# Varying a helical minibinder against a Bacillota stress gene repressor

The binder covered a mostly helical surface in the C-terminal part of its target, a transcriptional repressor of class III stress genes-like protein from Bacillota. That surface mixed phenylalanines and aliphatic side chains with polar and charged groups, and the 75-residue binder met it mainly with helices 2 and 3.

Target sequence: MKKSLADRIEEYIKVLIARSEAQQIEIQRAELAETFSCVPSQVTYVVATRFTEKSGYLSESRRGGKGFIRISCCELDKEAARESKQELFIFIDRLLEVEIISQKEGEMLKHVISKSSQEVAQEQKSQFFDAFKFALADFLKK

Starting binder: PSYEEYMAILEELIDVIRQLMEYSEPGSILYRFLETLIEYLRRKAEAGEESAEILRGMTVGFKDQLQYWREEAAQ

A model of the two together, with the target as the first chain:
């Protein structure tokens, strides 16, 4: 099947990021649009939909009128989120094991945590998991 | 987000948690945890220590759980 314009733009940006020492790029929207013979708004759409914190990237606009974009890889945020989620779920499993919470309560907590985290940017997922663990631990000390 | 928008996000989340509490036994661990969570969220929000994105994410998760329990109760 033929690659879409969005796929081609995404692939190009990923190559540029991979070649950089800082694992980031900074480029004007107009330059990308010229490269792909498209309008700058199509570039904005691709960056907003394909280079999200949920997909492991951080994007931002630089000031300066015409809109530089900066895209960076956030693999450290992915690792931190994974570790924080694991610690939280181990904590919940221990509460289930010693019967401080019921099976139904544990399932509810895990469900809420999982669904909530899907809506949180990758950069903030570890903060979300840690805050939930703290709130639960603080409650249980009462 | 503006202060008004932030507080609206917080109040929506609290309202969803309160609705979920209606499906829990008063005095149960779940009920008491949800009650404590509301107090915790208010404190963090007043201190400016919780992001709107995290509050919106929590709202989605709690709404999904509320829908599940409403459907269970309707059977």
């Amino acid at each position: 099947m033929k690659k879409s314009l969005a796929d081609r733009i995404e692939e190009y940006i990923k190559v540029l990021i991979a070649r950089s020492e800082a694992q980031q790029i900074e480029i004007q929207r107009a330059e990308l649009a010229e490269t792909f013979s498209c309008v700058p708004s199509q570039v904005t759409y691709v960056v907003a939909t394909r280079f999200t914190e949920k997909s492991g990237y951080l994007s931002e606009s630089r000031r300066g009128g015409k809109g530089f974009i900066r895209i960076s890889c956030c693999e450290l945020d992915k690792e931190a989120a994974r570790e924080s989620k694991q610690e939280l779920f181990i904590f919940i499993d221990r509460l289930l094991e010693v019967e401080i919470i019921s099976q139904k309560e544990g399932e509810m907590l895990k469900h809420v945590i999982s669904k909530s985290s899907q809506e949180v940017a990758q950069e903030q997922k570890s903060q979300f998991f840690d805050a939930f663990k703290f709130a639960l631990a603080d409650f249980l000390k009462k | 987000p503006s202060y008004e928008e932030y507080m609206a996000i917080l109040e929506e989340l609290i309202d969803v948690i309160r609705q979920l509490m209606e499906y829990s036994e008063p005095g149960s661990i779940l009920y008491r945890f949800l009650e404590t969570l509301i107090e915790y969220l208010r404190r963090k929000a007043e201190a400016g220590e919780e992001s709107a994105e995290i509050l919106r994410g929590m709202t989605v998760g709690f709404k999904d759980q509320l829908q599940y329990w409403r459907e269970e109760a309707a059977q």

Every structure and binding effect described here was computed rather than measured. Each trial was compared with the parent sequence, meaning the best design up to that point, and all edits were made in the binder.

## 1. T36I

T36I was predicted to be harmful. Binder Thr36, in helix 2, lay against target Phe139, as did the more hydrophobic isoleucine. Elsewhere the binder gained polar contacts with target Ser116 and Lys104, while its Leu34 left target Met108. These mixed changes did not explain the result.

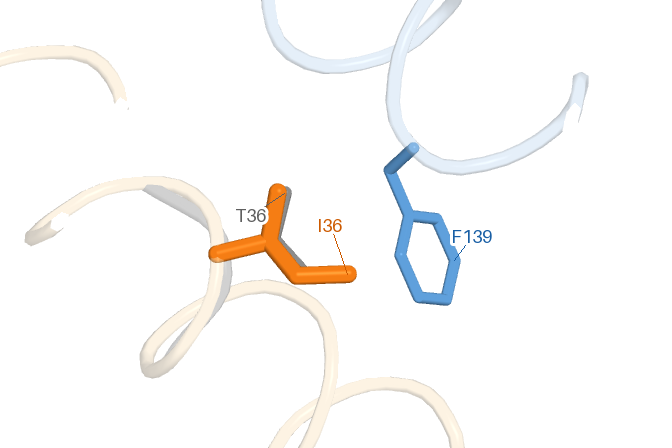
T36I beside target Phe139, with the old binder laid onto the new pose, the old side chain gray, the new one orange and the target's residues blue. Each close-up shows one of several predicted models, with close polar atoms joined by dashes; some don't hold up in repeat predictions, and the text doesn't count them.

## 2. I54T

Predicted affinity fell with I54T. Binder Ile54, in helix 3, had rested on target Gln127 and Phe128, and the variant could not be placed reliably. A smaller, polar threonine probably covered the aromatic ring less well.

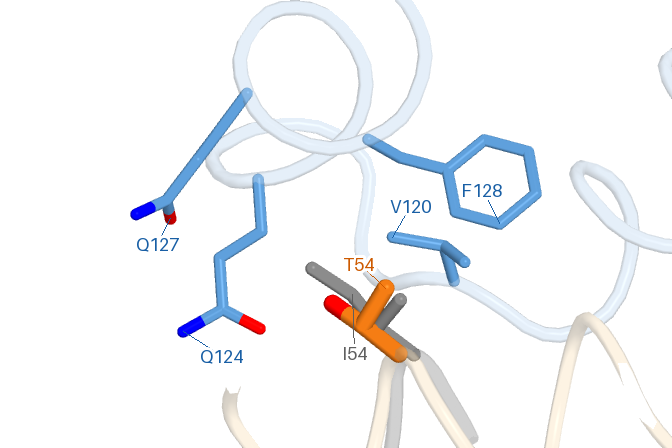
I54T with target Val120, Gln124, Gln127 and Phe128.

## 3. F62V

The calculation disfavored F62V. Binder Phe62, in helix 3, had packed against target Val112, whereas valine only grazed Val112 and Ser116. Valine kept the hydrophobic character but apparently lacked the reach.

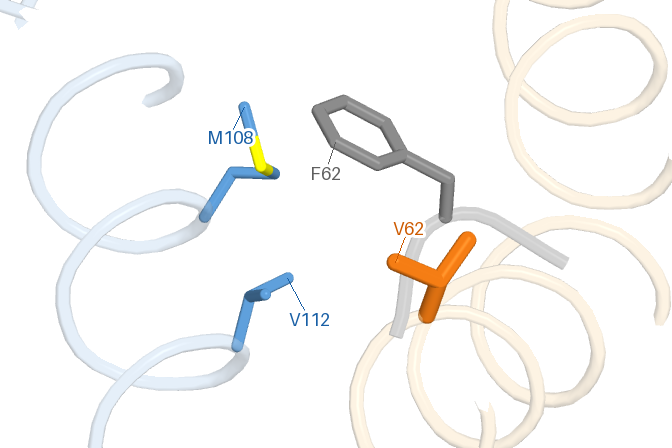
F62V near target Met108 and Val112.

## 4. G57T

G57T made the design far less likely to bind, by the model. The backbone of binder Gly57, in helix 3, had hydrogen-bonded to target Ser116, and no dependable pose emerged with threonine. Such a close backbone approach probably left little room for a branched side chain.

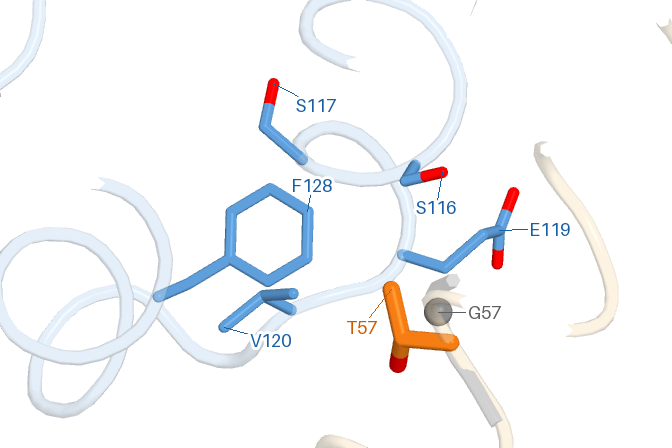
G57T among target Ser116, Ser117, Glu119, Val120 and Phe128.

## 5. I29V/R32F

I29V/R32F was predicted to be harmless but no real help, so the parent sequence stayed. Both helix 2 positions contacted target Phe139 before and after. Phenylalanine may have stood in for arginine's aliphatic stem, although opposing effects of the two edits could also have cancelled.

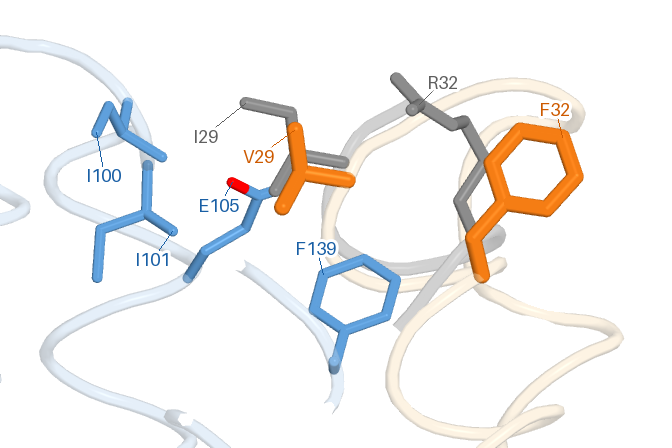
I29V/R32F with target Ile100, Ile101, Glu105 and Phe139.

## 6. G61S

With G61S, predicted affinity fell sharply. Binder Gly61, one turn along helix 3 from Gly57, had only brushed target Val112, Lys115 and Ser116, yet the serine variant had no trustworthy pose. Light contact at a glycine may have marked a gap too narrow for a side chain.

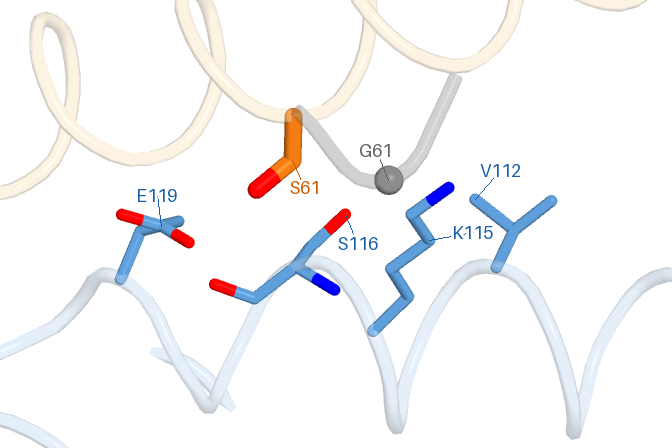
G61S facing target Val112, Lys115, Ser116 and Glu119.

## 7. L20R

L20R was disfavored by the calculation. Leucine and arginine at this helix 1 position both made only marginal contact with target Met108. Binder Arg43 gained a salt bridge to target Asp138, and binder Leu34 lost its Met108 contact. The cause was unclear, though a charge may have suited these nonpolar surroundings poorly.

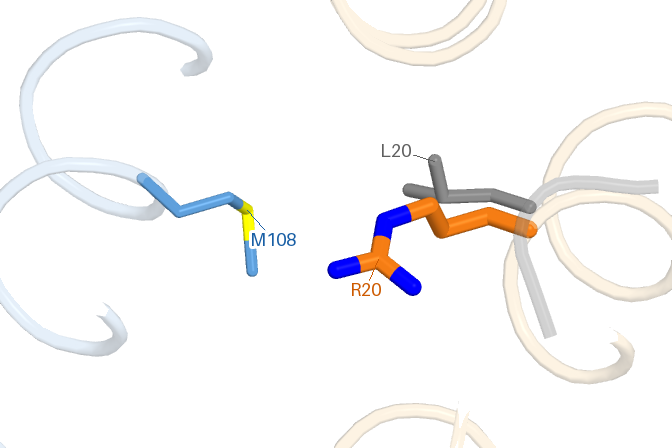
L20R beside target Met108.

## 8. L34F/F62G

L34F/F62G was predicted to be very harmful. Binder Leu34 in helix 2 had contacted target Met108, and binder Phe62 had contacted target Val112, but the variant's placement was uncertain. Losing the ring at 62 was a plausible cause given trial 3, although the added bulk at 34 was never tested alone.

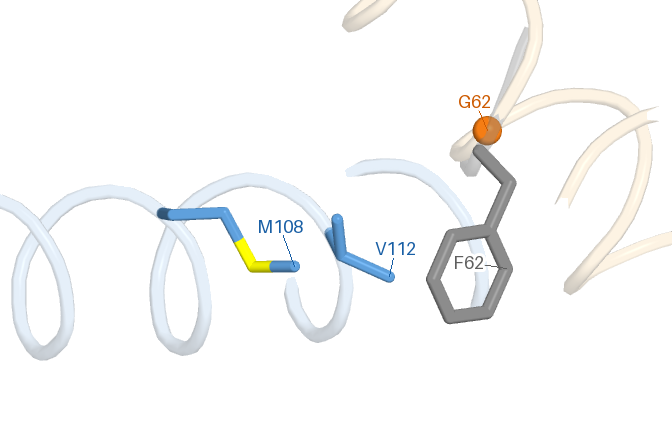
F62G near target Met108 and Val112, with the variant laid onto the earlier design's pose.

## 9. M58Q

M58Q lowered predicted affinity. Binder Met58, in helix 3, sat against target Phe128, and glutamine kept that contact. Since the two are similar in length, the likelier problem was a polar amide against a hydrophobic ring. A new salt bridge from binder Glu72 to target Lys104 did not rescue the variant.

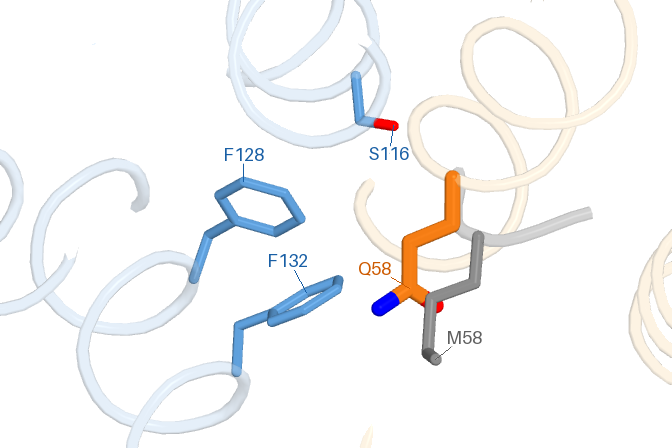
M58Q with target Ser116, Phe128 and Phe132.

## 10. G57P

By the model, G57P left the design less likely to bind. Where glycine had offered a backbone hydrogen bond to target Ser116, proline gave no reliable complex. The penalty was smaller than with threonine, but both results were consistent with a shortage of space.

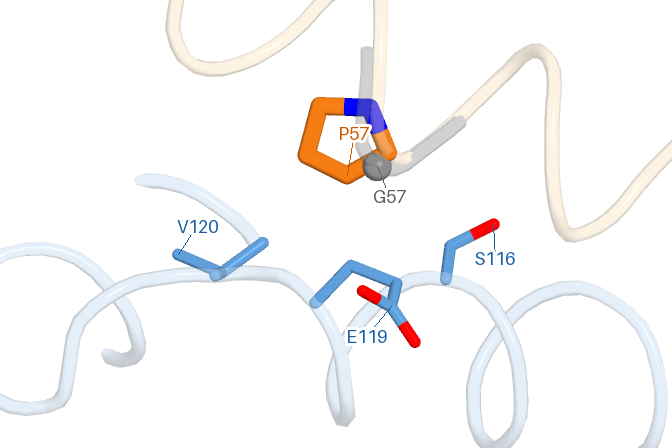
G57P near target Ser116, Glu119 and Val120.

## 11. I29G

Predicted affinity rose sharply with I29G, which was carried into the parent sequence. Binder Ile29 had leaned on target Phe139, whereas glycine only skimmed that ring and target Ile100, Ile101 and Glu105. Binder Leu30 now reached target Leu109, binder Arg43 paired with target Asp138, and binder Glu53 shifted its packing from target Ala121 to Gln124.

Removing the side chain may have let helix 2 settle better, which the still-branched valine of trial 5 might not have allowed. Binder Gln65 lost contact with target His111, and binder Leu34 with target Met108. The latter loss had also accompanied several disfavored edits, so it was a poor guide to outcome.

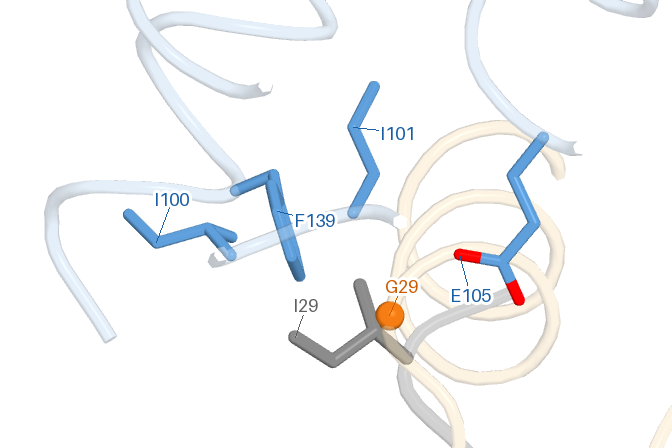
I29G with target Ile100, Ile101, Glu105 and Phe139.

## 12. E39D

E39D left predicted affinity about the same and was not kept. Binder Glu39, in helix 2, had formed a salt bridge with target Lys142, while the shorter aspartate found no lasting partner. An ion pair with the target's last residue, probably a mobile one, seemed to be worth little.

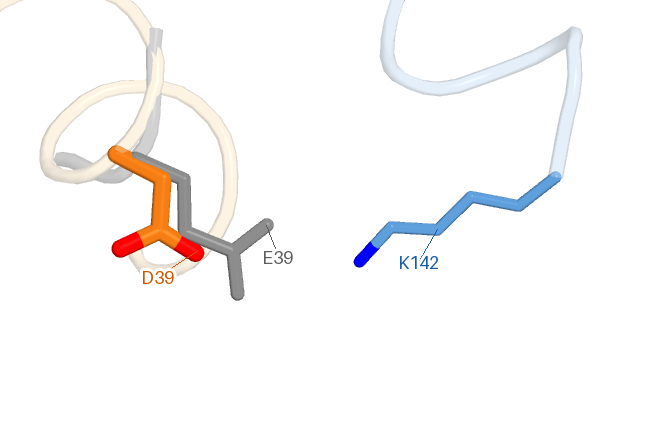
E39D beside target Lys142.

## 13. F62V/Q65L

The calculation strongly disfavored F62V/Q65L. In this parent sequence, binder Phe62 reached target Val112 and Phe132, while valine made only glancing contact with Val112 and Ser116. Leucine at 65, also in helix 3, kept glutamine's packing against target Met108 and Val112. F62V had been disfavored alone, but the parent sequence had since changed, so the larger drop could not be assigned to Q65L.

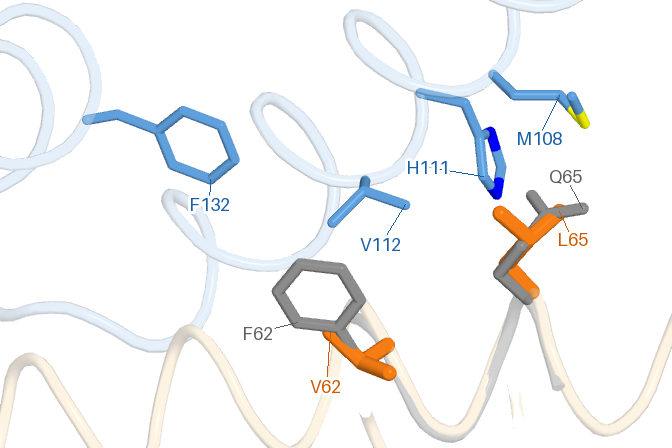
F62V/Q65L with target Met108, His111, Val112 and Phe132.

## 14. R32V/Y40F

R32V/Y40F was predicted to be harmful. In binder helix 2, valine kept arginine's contact with target Phe139. Phenylalanine kept tyrosine's contacts with target Phe134 and Ala135 and added Ala131. The contacts offered no explanation, and neither the shortened side chain nor the missing hydroxyl could be singled out.

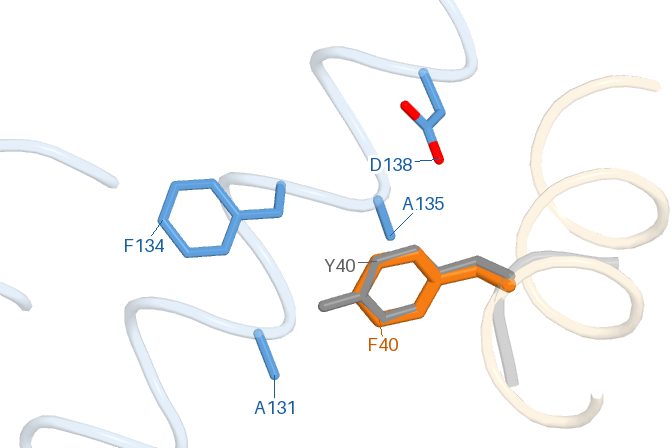
Y40F against target Ala131, Phe134, Ala135 and Asp138.

## 15. W69T

W69T was predicted to be helpful and joined the parent sequence. Binder Trp69, late in helix 3, had touched target Met108, whereas threonine made no persistent contact. Binder Glu53 regained its packing against target Ala121, and binder Gly61 lost a backbone hydrogen bond to target Ser116. The bulky indole may have hindered the seating of the helix, though the contacts did not establish this.

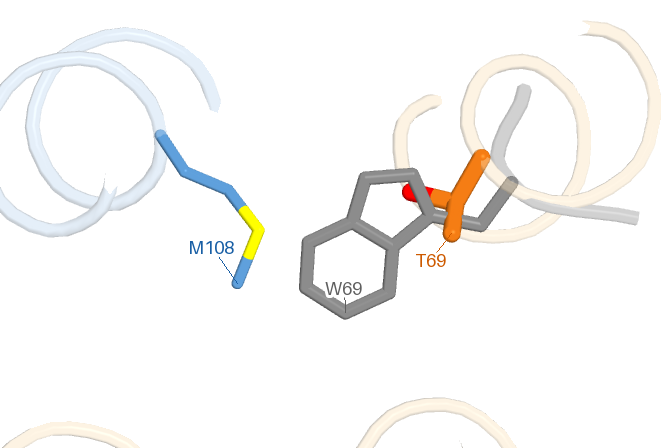
W69T near target Met108.

## 16. S24L/E50I

S24L/E50I was favored by the calculation, and both loop edits were kept. Binder Ser24 had lacked a stable target contact, while leucine reached target Met108, a good hydrophobic match. Binder Glu50 had grazed target Gln127 and Ala131, and isoleucine held no regular contact. The new leucine packing was a plausible explanation, but removing the charge at 50 could also have mattered.

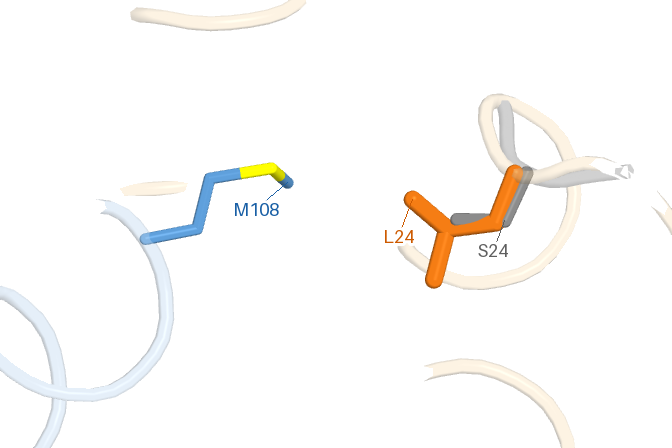
S24L beside target Met108.

## The resulting design and what the predictions favored

The best design overall carried S24L/I29G/E50I/W69T. It had a confidently modelled interface and was far more likely to bind than the start, by the model.

Final binder: PSYEEYMAILEELIDVIRQLMEYLEPGSGLYRFLETLIEYLRRKAEAGEISAEILRGMTVGFKDQLQYTREEAAQ

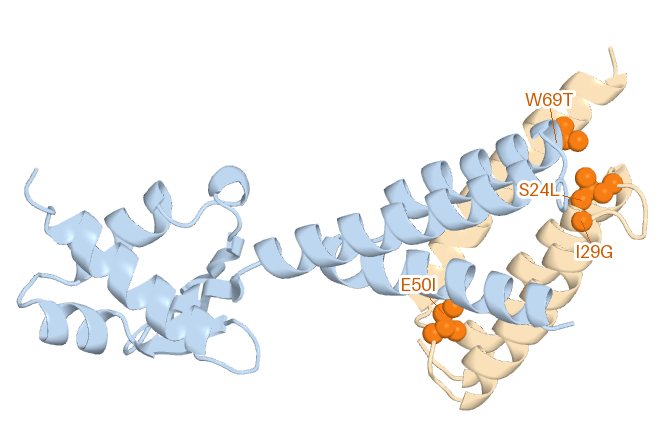
The whole final complex, with the target pale blue, the binder pale orange and the side chains that differ from the start as orange spheres.

The predictions favored a helix 3 that combined hydrophobic side chains with glycines. Binder Ile54 and Met58 covered target Phe128, and the large Phe62 reached target Val112 and Phe132. Binder Gly57 and Gly61 apparently allowed a close approach around target Ser116. Polar replacements at 54 or 58, a smaller residue at 62, and every replacement tried at either glycine were disfavored.

On helix 2, binder Phe33 contacted the patch formed by target Leu109, Phe132, Ala135, Leu136 and Phe139, although no edit tested it. Binder Arg32 and Thr36 also met Phe139, with binder Tyr40 over target Phe134, and making these positions more hydrophobic brought no predicted gain.

Around this core, the calculation favored glycine at binder position 29, threonine over tryptophan at 69, leucine over arginine at 20, and Leu24 together with Ile50. The salt bridge from binder Glu39 appeared dispensable. Overall, the predictions favored keeping the hydrophobic core and its glycines intact while trimming bulk at 29 and 69, even at the cost of a direct contact.